A nanobody against a thioredoxin family protein: side-chain swaps at the modelled interface

Q20 of the target is the most heavily shared residue of this site: four neighbouring side chains of the binder's CDR2 meet it in the starting model. The target is a thioredoxin family protein from a Chloroflexota bacterium, and the binder is a nanobody. All structures and effects described here are computed from models and their interface scores; none is measured by experiment. Both chains are numbered sequentially from their first residue.

Target sequence: MAVTREQFESGMTYDAYKAQMSRNREQLEQNEKDVELKPADVKAFHDLPQPINVMTLAEDWCGDVVANLPVLGRLAQASNGKLNVRIHLRDQEPGSHIMDQHLNRGQFKSIPTLIFLDGNFRELGVWIERPDSVTKLREEKRQALYQQHPEWGDPSKPIAELPEEVRTQIQQATGAMRTETKPFANAEVVRELRELVERAIARQPV

Starting binder sequence: EVQLVESGGGVVQPGGSLRLSCVASRIDVEDTSMAWYRQTPGNQRDWLATIFRFSVTNYADSVKGRFTVSRDNAKNTVYLQMNSLRPEDTALYYCRDKNNDYWGQGTLVTVSS

This is the structural model for those sequences.
């Protein structure tokens, strides 16, 4: 087994994780408030036939943790005890050892990493970082922003070499685009997590 | 090198109390997550409690309500207050620096009449 009951149980609850955050806590809590769950999504987790345990690897400096962990937090809250979340820091034991066993594409220590486990702590599935659909949409919108602003130059180039006024314009437009796309991003996380748990239920013996 | 020194173990009657200390050197206990474990002969070390940043704490179900982890940053020391001790609490008790993965040498607690 990659994750033991003791390793899972020694992790923080979602609320304890928030309490020990040294940065991005306010943004994470705002992102949590911004999550909109549909009744069908709530029902899918509330009505799980057996509880599912989610071992989570996270760090508070990571933008994807700040963006996506709140979706898991809201789903766990809505699940009425069916989705049990424990959070370990990626860079502390036992989280660092578990991260080494769940490398993204065998190479990257990507976070958040969500390890879904049954009641015997057998692995049901792993969700990593962010939805591909969100990455694709935001890259498309970023390219469109650059087409509207020829003075920004090549979108493949780092902005550090650009004049400060141009860098500020890019950062402001990119921030607005990320805010505009947040409802889609949250919905995609919910969809992917729901698909994972529904697939896991379909494969388990009754 | 990080050094962790546990103390405060001893023999105590069932229902009694002990306070264990873990004095750290070359780290600041405020800046790391510190944990307590115990081990009986022939068994793996069992996790008991962790203290995180801002004194956020977490406990194993077997000790919740009886044990309390705390720290004194001025003394660079982590404590485990153990109340309502039972014979099954007899073990070698270790503190652990979770950031650097260092362990102390342990302190023995014996709960016996």
């Amino acid at each position: 087994m990659a994750v033991t009951r003791e390793q899972f149980e020694s992790g923080m609850t979602y609320d304890a994780y928030k309490a020990q955050m040294s940065r991005n806590r306010e943004q994470l809590e705002q992102n949590e408030k911004d999550v909109e769950l549909k009744p069908a999504d709530v029902k899918a987790f509330h009505d799980l036939p057996q509880p599912i345990n989610v071992m989570t690897l996270a760090e508070d400096w990571c933008g994807d943790v700040v963006a996506n962990l709140p979706v898991l937090g809201r789903l766990a809250q809505a699940s009425n005890g069916k989705l049990n979340v424990r959070i370990h820091l990626r860079d502390q034991e036992p989280g660092s050892h578990i991260m080494d066993q769940h490398l993204n594409r065998g190479q990257f220590k990507s976070i958040p990493t969500l390890i879904f486990l049954d009641g015997n702590f057998r692995e049901l599935g792993v969700w990593i970082e962010r939805p591909d659909s969100v990455t694709k949409l935001r890259e498309e919108k970023r390219q469109a922003l650059y087409q509207q602003h020829p003075e920004w130059g090549d979108p493949s180039k780092p902005i550090a070499e650009l004049p400060e006024e141009v860098r500020t314009q890019i950062q402001q437009a990119t921030g607005a685009m990320r805010t505009e796309t947040k409802p889609f991003a949250n919905a995609e996380v919910v969809r992917e997590l729901r698909e994972l748990v529904e697939r896991a239920i379909a494969r388990q013996p009754v | 090198e990080v050094q962790l020194v546990e103390s405060g173990g001893g023999v105590v009657q069932p229902g009694g109390s002990l306070r264990l200390s873990c004095v750290a050197s070359r780290i600041d206990v405020e800046d790391t997550s510190m944990a307590w474990y115990r081990q009986t002969p022939g068994n793996q070390r069992d996790w008991l409690a962790t203290i995180f940043r801002f004194s956020v704490t977490n406990y194993a179900d077997s000790v919740k309500g009886r044990f309390t982890v705390s720290r004194d940053n001025a003394k660079n020391t982590v404590y485990l207050q153990m109340n309502s001790l039972r014979p099954e609490d007899t073990a070698l008790y270790y503190c652990r620096d979770k950031n650097n993965d260092y362990w102390g040498q342990g302190t023995l607690v014996t709960v016996s009449s």

In the starting model, CDR2 covers the target's helical face. Binder F52 rests on M12 and Q20, F54 on Q20 and S22, and V56 on A16, A19 and Q20. Binder R53 hydrogen-bonds to Q20 and S22 and forms a salt bridge with D60, while N58 hydrogen-bonds to the backbone of S10 and G11. Framework residue W47 covers E6 and S10. On the other side, S33 of CDR1 and N99 of CDR3 hydrogen-bond to target Q92, and R96, K98 and D101 of CDR3 lie along E93. Each round below starts from the running best, which is at first this design.

1. Round 1 makes one swap in CDR2, F52->M. Re: F52->M on this binder, it is predicted to bind the target much more loosely. F52 lies against target M12 and Q20; with M52 the model finds no dependable placement for the binder. Methionine is also greasy but has no ring, so a flat aromatic surface may be what suits this spot. The starting design remains the running best.

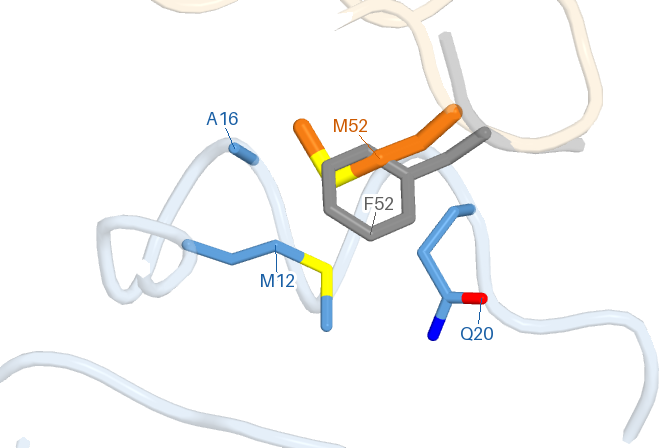
Close-up of F52->M, with the old side chain in gray, the new one in orange and target residues M12, A16 and Q20 in blue. The close-ups each come from a single predicted structure, whose polar contacts are dashed; the discussion ignores those that don't recur across predictions.

2. Round 2 pairs S33->D in CDR1 with F52->S in CDR2. With both in place, predicted binding is much weaker than for the running best. S33 hydrogen-bonds to target Q92 and F52 covers M12 and Q20, but the variant yields no trustworthy pose. Serine is too small and polar to replace the ring's greasy surface, a likely part of the loss, though the pair cannot be separated. The starting design is kept.

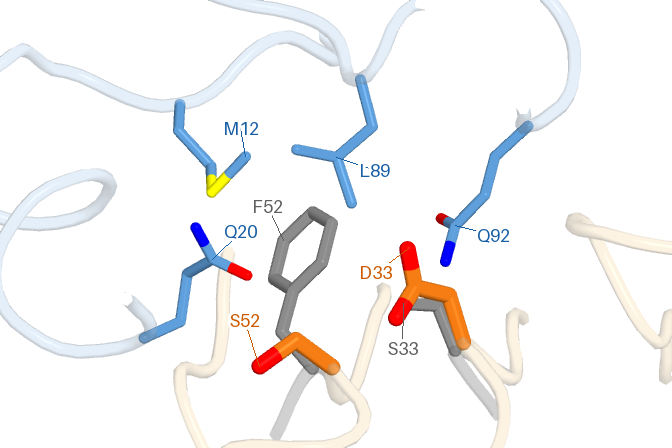
Close-up of F52->S and S33->D, laid onto the earlier design's pose, with target residues M12, Q20, L89 and Q92.

3. Round 3 combines R53->L in CDR2 with R96->G in CDR3. In this variant, the modelled interaction with the target is greatly weakened. R53 hydrogen-bonds to Q20 and S22 and pairs with the acid D60; R96 lies against E93. No reliable pose remains. Leucine cannot answer the charge of D60, which probably matters, but the share owed to R96->G is unknown. The running best is unchanged.

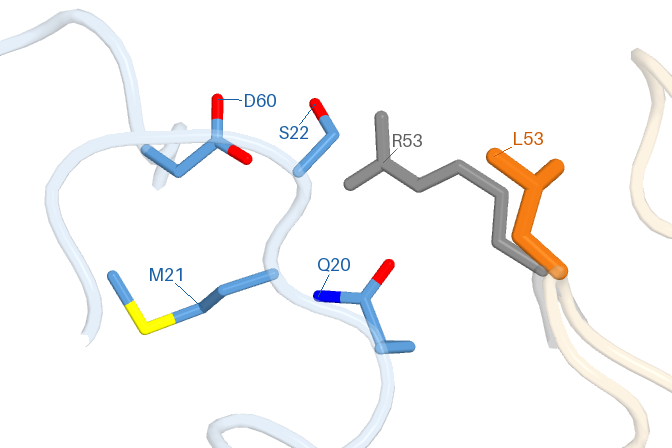
Close-up of R53->L, laid onto the earlier design's pose, with target residues Q20, M21, S22 and D60.

4. Round 4 changes two neighbours in CDR1, T32->V and S33->G. Together they are predicted to strengthen binding to the target. T32 has no steady contact before, and V32 only grazes Q92. S33 gives up its hydrogen bond to Q92, and G33 makes just a glancing contact there. The listed contacts do not explain the gain, and neither swap is tested alone. Both are carried forward in the new running best.

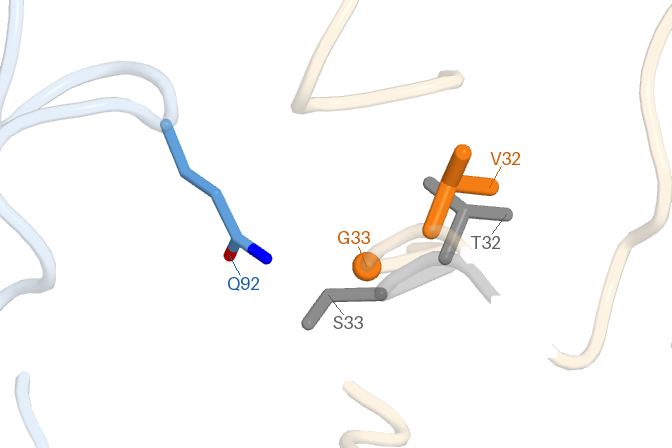
Close-up of T32->V and S33->G, with target residue Q92.

5. Round 5 brings G33->H in CDR1 together with K98->H and D101->K in CDR3. Re: these three swaps on this binder, the computed result is much looser binding. In the running best, K98 touches Q92 and holds the backbone of E93 through both its own backbone and its side chain, while D101 sits against E93 despite their like charges. The variant has no dependable pose. Bulk at position 33 is one possible cause among three. The round 4 design stays.

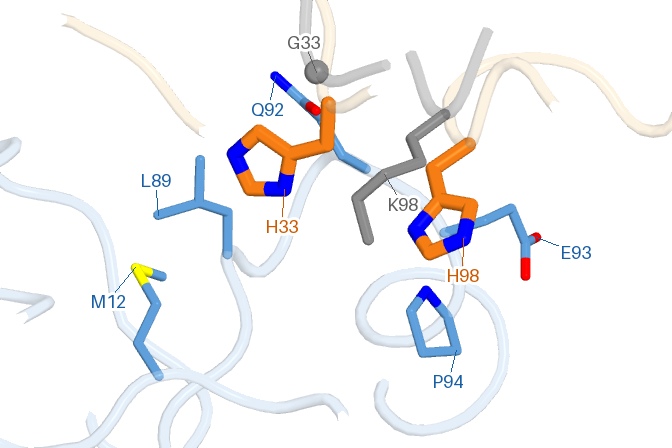
Close-up of K98->H and G33->H, with target residues M12, L89, Q92, E93 and P94.

6. Round 6 tests a single CDR1 swap, G33->M. With it in place, predicted binding is much weaker than for the running best. G33 only grazes target Q92, yet the methionine variant gives no settled pose. Since little contact is there to lose, the likelier problem is the added size, for which this close approach seems to have no room. G33 is retained.

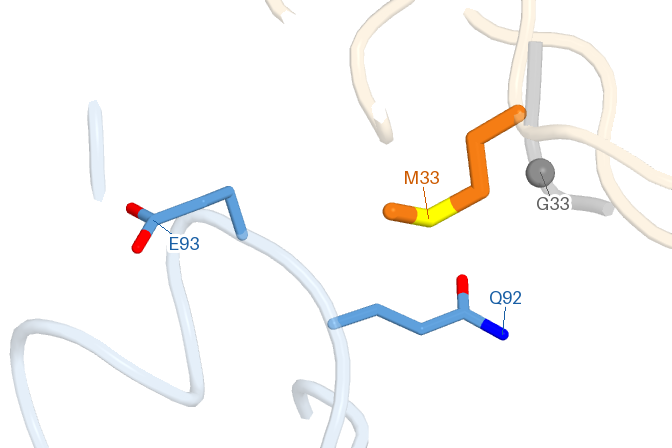
Close-up of G33->M, with target residues Q92 and E93.

7. Round 7 makes the CDR3 swap K98->G. In this variant, the predicted interaction with the target is weakened, though not drastically. The backbone pairing with E93 survives, but the lysine side chain's hydrogen bond to the E93 backbone and its contact with Q92 disappear. N99 also loses touch with Q92, and R53 with S22. New hydrogen bonds from the G33 backbone to Q92 and from N58 to the E9 backbone do not make up the difference. Glycine has no side chain with which to hold E93, a plausible reason. K98 stays.

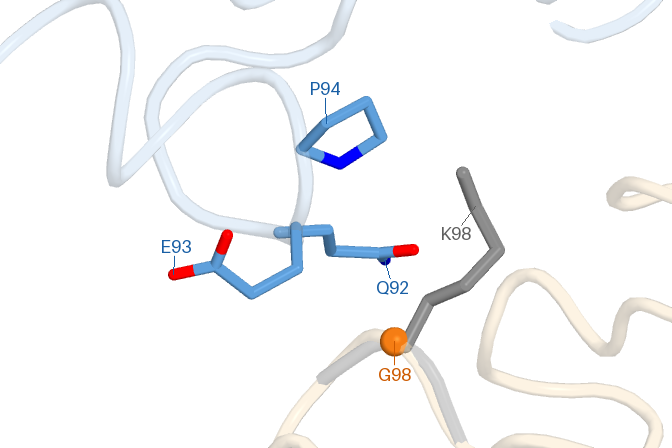
Close-up of K98->G, with target residues Q92, E93 and P94.

8. Round 8 alters three CDR2 residues: R53->Y, F54->M and V56->F. Together they are predicted to weaken binding to the target greatly. R53 bonds to Q20 and D60, F54 lies on Q20 and S22, and V56 fits against A16, A19 and Q20. None of this can be traced in the variant, which lacks a reliable pose. Tyrosine has no positive charge to offer D60, one likely contributor. The round 4 design remains the running best.

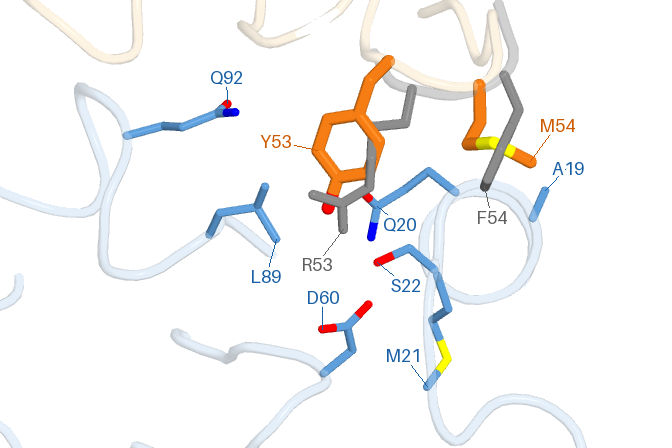
Close-up of R53->Y and F54->M, laid onto the earlier design's pose, with target residues A19, Q20, M21, S22, D60, L89 and Q92.

9. Round 9 swaps one CDR3 residue, N99->R. Re: N99->R on this binder, it is predicted to bind the target more tightly. N99 both touches and hydrogen-bonds to Q92; R99 keeps the touch but not the bond. The G33 backbone now hydrogen-bonds to Q92, while K98 no longer touches that residue. A positive charge may suit a stretch of target that carries the acids D91 and E93. R99 enters the running best.

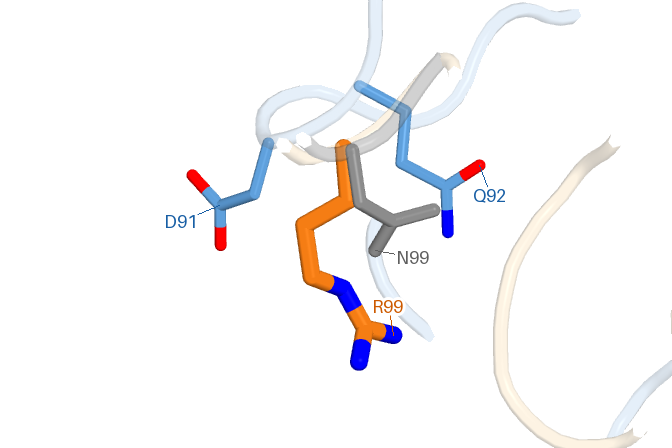
Close-up of N99->R, with target residues D91 and Q92.

10. Round 10 joins V32->L in CDR1 to R96->M and K98->L in CDR3. With all three in place, predicted binding is much weaker than for the running best. L32 still grazes Q92, and M96 and L98 still touch E93, but L98 lacks lysine's side-chain hydrogen bond to the E93 backbone. The whole pose shifts, parting F52 from Q20 and R99 from Q92. Two positive charges beside the acid E93 are gone, which may be costly, though no single swap can be blamed. The round 9 design stands.

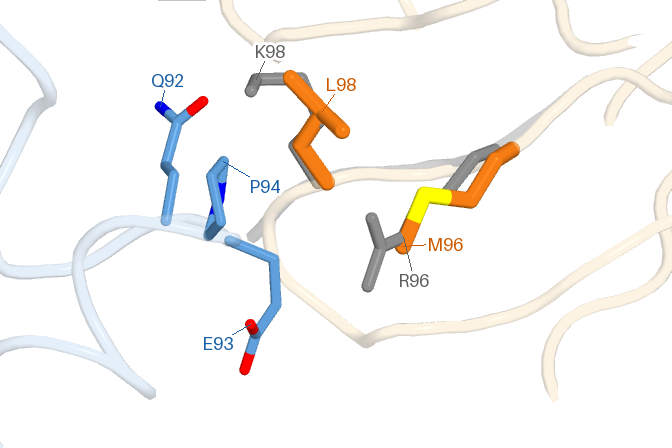
Close-up of K98->L and R96->M, with target residues Q92, E93 and P94.

11. Round 11 pairs F54->E in CDR2 with R96->Y in CDR3. In this variant, the modelled interaction is weakened. E54 still meets Q20 but gives up S22, whereas Y96 keeps R96's contact with E93. A charged side chain probably covers this surface less well than a ring, but the loss of positive charge at 96 could also contribute. Neither swap is kept.

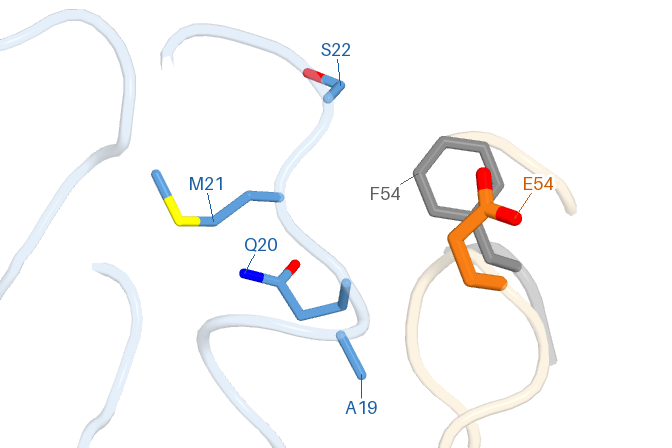
Close-up of F54->E, with target residues A19, Q20, M21 and S22.

12. Round 12 returns to CDR2 with R53->L alone. This swap is predicted to weaken binding to the target greatly. R53 hydrogen-bonds to the side chain and backbone of Q20, touches S22 and pairs with D60; the leucine variant has no dependable pose. With nothing else changed, the loss belongs to this position, and leucine's lack of charge and polarity is the natural explanation. R53 remains.

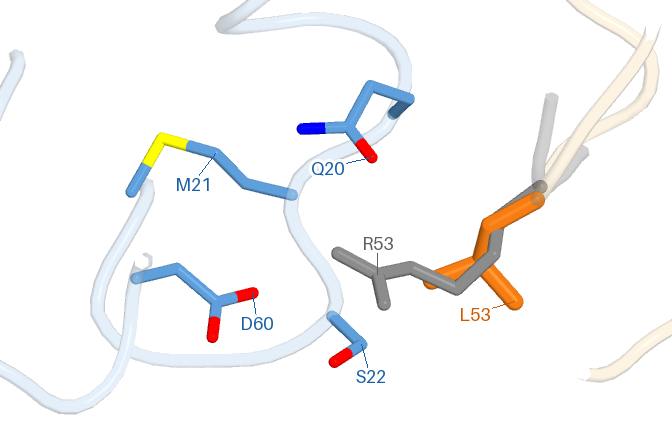
Close-up of R53->L, laid onto the earlier design's pose, with target residues Q20, M21, S22 and D60.

13. Round 13 makes the CDR2 swap F54->Y. Re: F54->Y on this binder, it is predicted to bind the target just like the running best. Y54 rests on Q20 and S22 exactly as F54 does. The two side chains share an aromatic ring, which presumably accounts for the match. With no gain, the running best keeps F54.

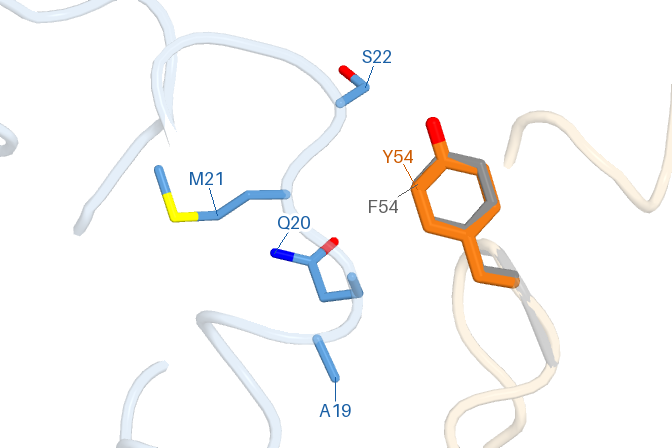
Close-up of F54->Y, with target residues A19, Q20, M21 and S22.

14. Round 14 combines N58->K in CDR2 with K98->Q in CDR3. With both in place, predicted binding is much weaker than for the running best. The N58 side chain hydrogen-bonds to the backbone of S10 and G11, and K98 holds the backbone of E93; the variant settles into no trustworthy pose. Lysine is longer than asparagine and charged, so it may fit poorly at 58, but this round cannot separate the two swaps. The round 9 design is kept.

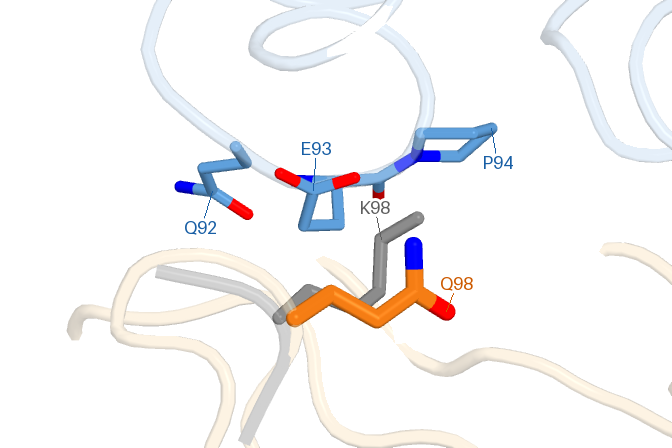
Close-up of K98->Q, laid onto the earlier design's pose, with target residues Q92, E93 and P94.

15. Round 15 changes R53->Q in CDR2 along with R99->K and D101->S in CDR3. In this variant, the predicted interaction is greatly weakened. R53 bonds to Q20 and D60, R99 touches Q92 and D101 touches E93, but the new model has no reliable pose. Glutamine is polar yet uncharged, so it cannot form the salt bridge with D60, a likely part of the loss. None of the three is adopted.

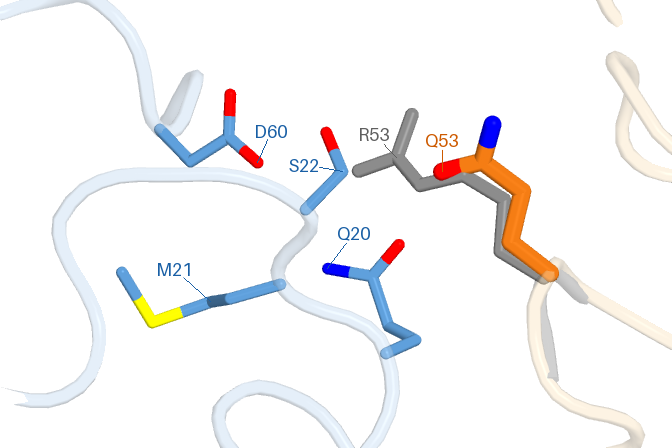
Close-up of R53->Q, laid onto the earlier design's pose, with target residues Q20, M21, S22 and D60.

16. Round 16 pairs G33->Y in CDR1 with D101->P in CDR3. Together they are predicted to weaken binding to the target greatly. G33 hydrogen-bonds to Q92 through its backbone and D101 lies against E93; no dependable pose survives. Tyrosine's bulk at 33 is a reasonable suspect, though proline at 101 may share the blame. The running best does not change.

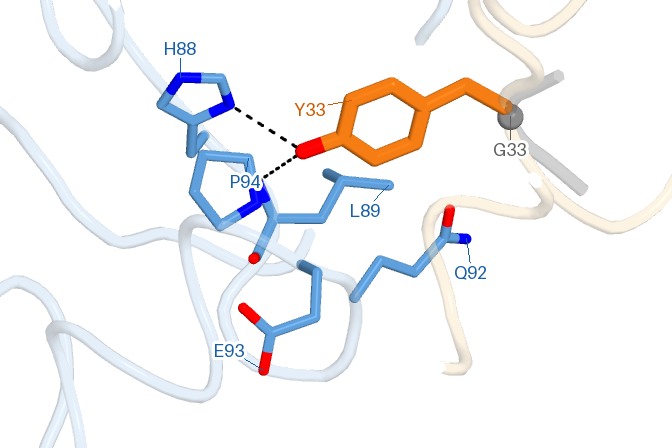
Close-up of G33->Y, with target residues H88, L89, Q92, E93 and P94.

17. Round 17 makes F52->Y and F54->Y in CDR2 together with K98->Q in CDR3. Re: this trio on this binder, the prediction is tighter binding to the target. Y52 keeps M12 and Q20 and adds L89; Y54 holds Q20 and S22 as before. Q98 retains both hydrogen-bonding links to the E93 backbone and now also lies against E93, while R53 loses some of its contact with Q20. The added contacts at 52 and 98 may account for the gain, but the trio is not separated. All three swaps are carried forward.

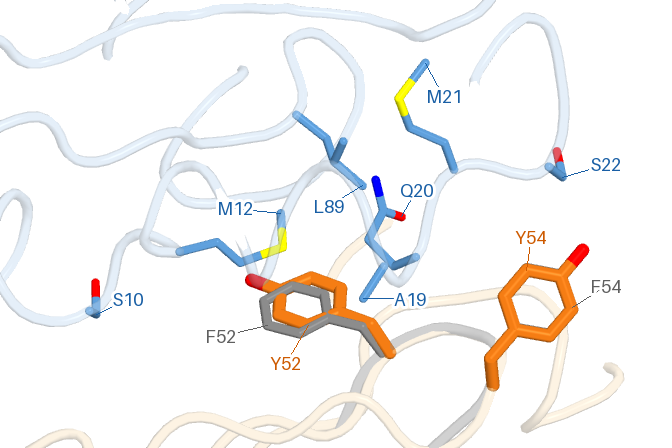
Close-up of F52->Y and F54->Y, with target residues S10, M12, A19, Q20, M21, S22 and L89.

18. Round 18 tests D101->E in CDR3. With it in place, predicted binding is weaker than for the running best. E101 still touches E93 and still brings like charge near it, but R99 loses its contact with Q92. The charge is unchanged, so glutamate's extra length is the likelier source of trouble. D101 stays.

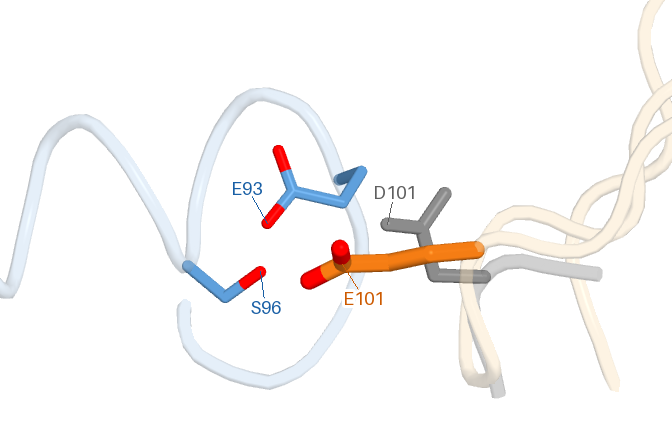
Close-up of D101->E, with target residues E93 and S96.

The round 17 design is therefore the overall best, and its predicted binding is far stronger than that of the starting design. It differs from the start by T32->V, S33->G, F52->Y, F54->Y, K98->Q and N99->R.

Final binder sequence: EVQLVESGGGVVQPGGSLRLSCVASRIDVEDVGMAWYRQTPGNQRDWLATIYRYSVTNYADSVKGRFTVSRDNAKNTVYLQMNSLRPEDTALYYCRDQRNDYWGQGTLVTVSS

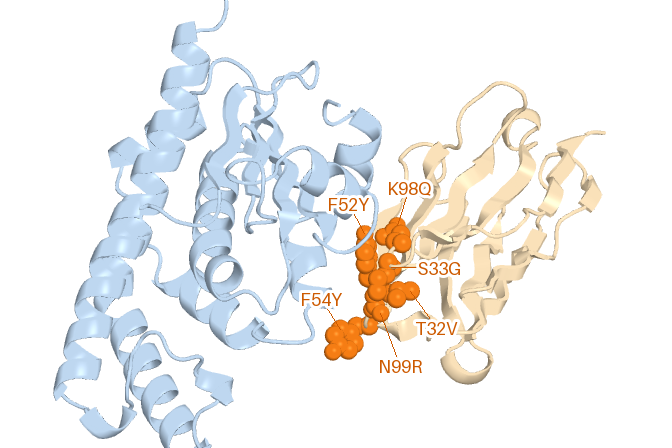
The whole final complex, with the target in pale blue, the binder in pale orange and the side chains that differ from the start as orange spheres.

What this target wants from a binder

The predictions favor a binder that covers the helical face around Q20 with CDR2 and follows the Q92 and E93 loop with CDR3. Position 53 gives the clearest lesson: it wants arginine, which can bond to Q20 and pair with D60. Leucine alone costs much of the predicted binding, and tyrosine and glutamine appear only in combinations that also lose heavily.

Positions 52 and 54 favor aromatic rings. Methionine alone is poor at 52, while phenylalanine and tyrosine are equivalent at 54 when tested singly. At 33, glycine is favored and methionine is clearly too much; histidine and tyrosine point the same way, but only in mixed rounds.

At 98, a side chain that can hydrogen-bond to the E93 backbone is favored, as lysine and glutamine both do in the models, and glycine is weaker. Because glutamine sits in the best design, the large loss in round 14 more likely comes from N58->K, which argues for keeping asparagine at 58. Arginine is favored over asparagine at 99. Aspartate is best left at 101 despite its like charge near E93, since even glutamate is predicted to be weaker.

Some advice is less certain. R96 is worth keeping, but its replacements are never tested alone, and the same holds for V56. The separate contributions of V32, G33, Y52 and Q98 to the gains also remain open. Above all, the predictions advise against removing the charge at 53, adding bulk at 33 or giving up the ring at 52.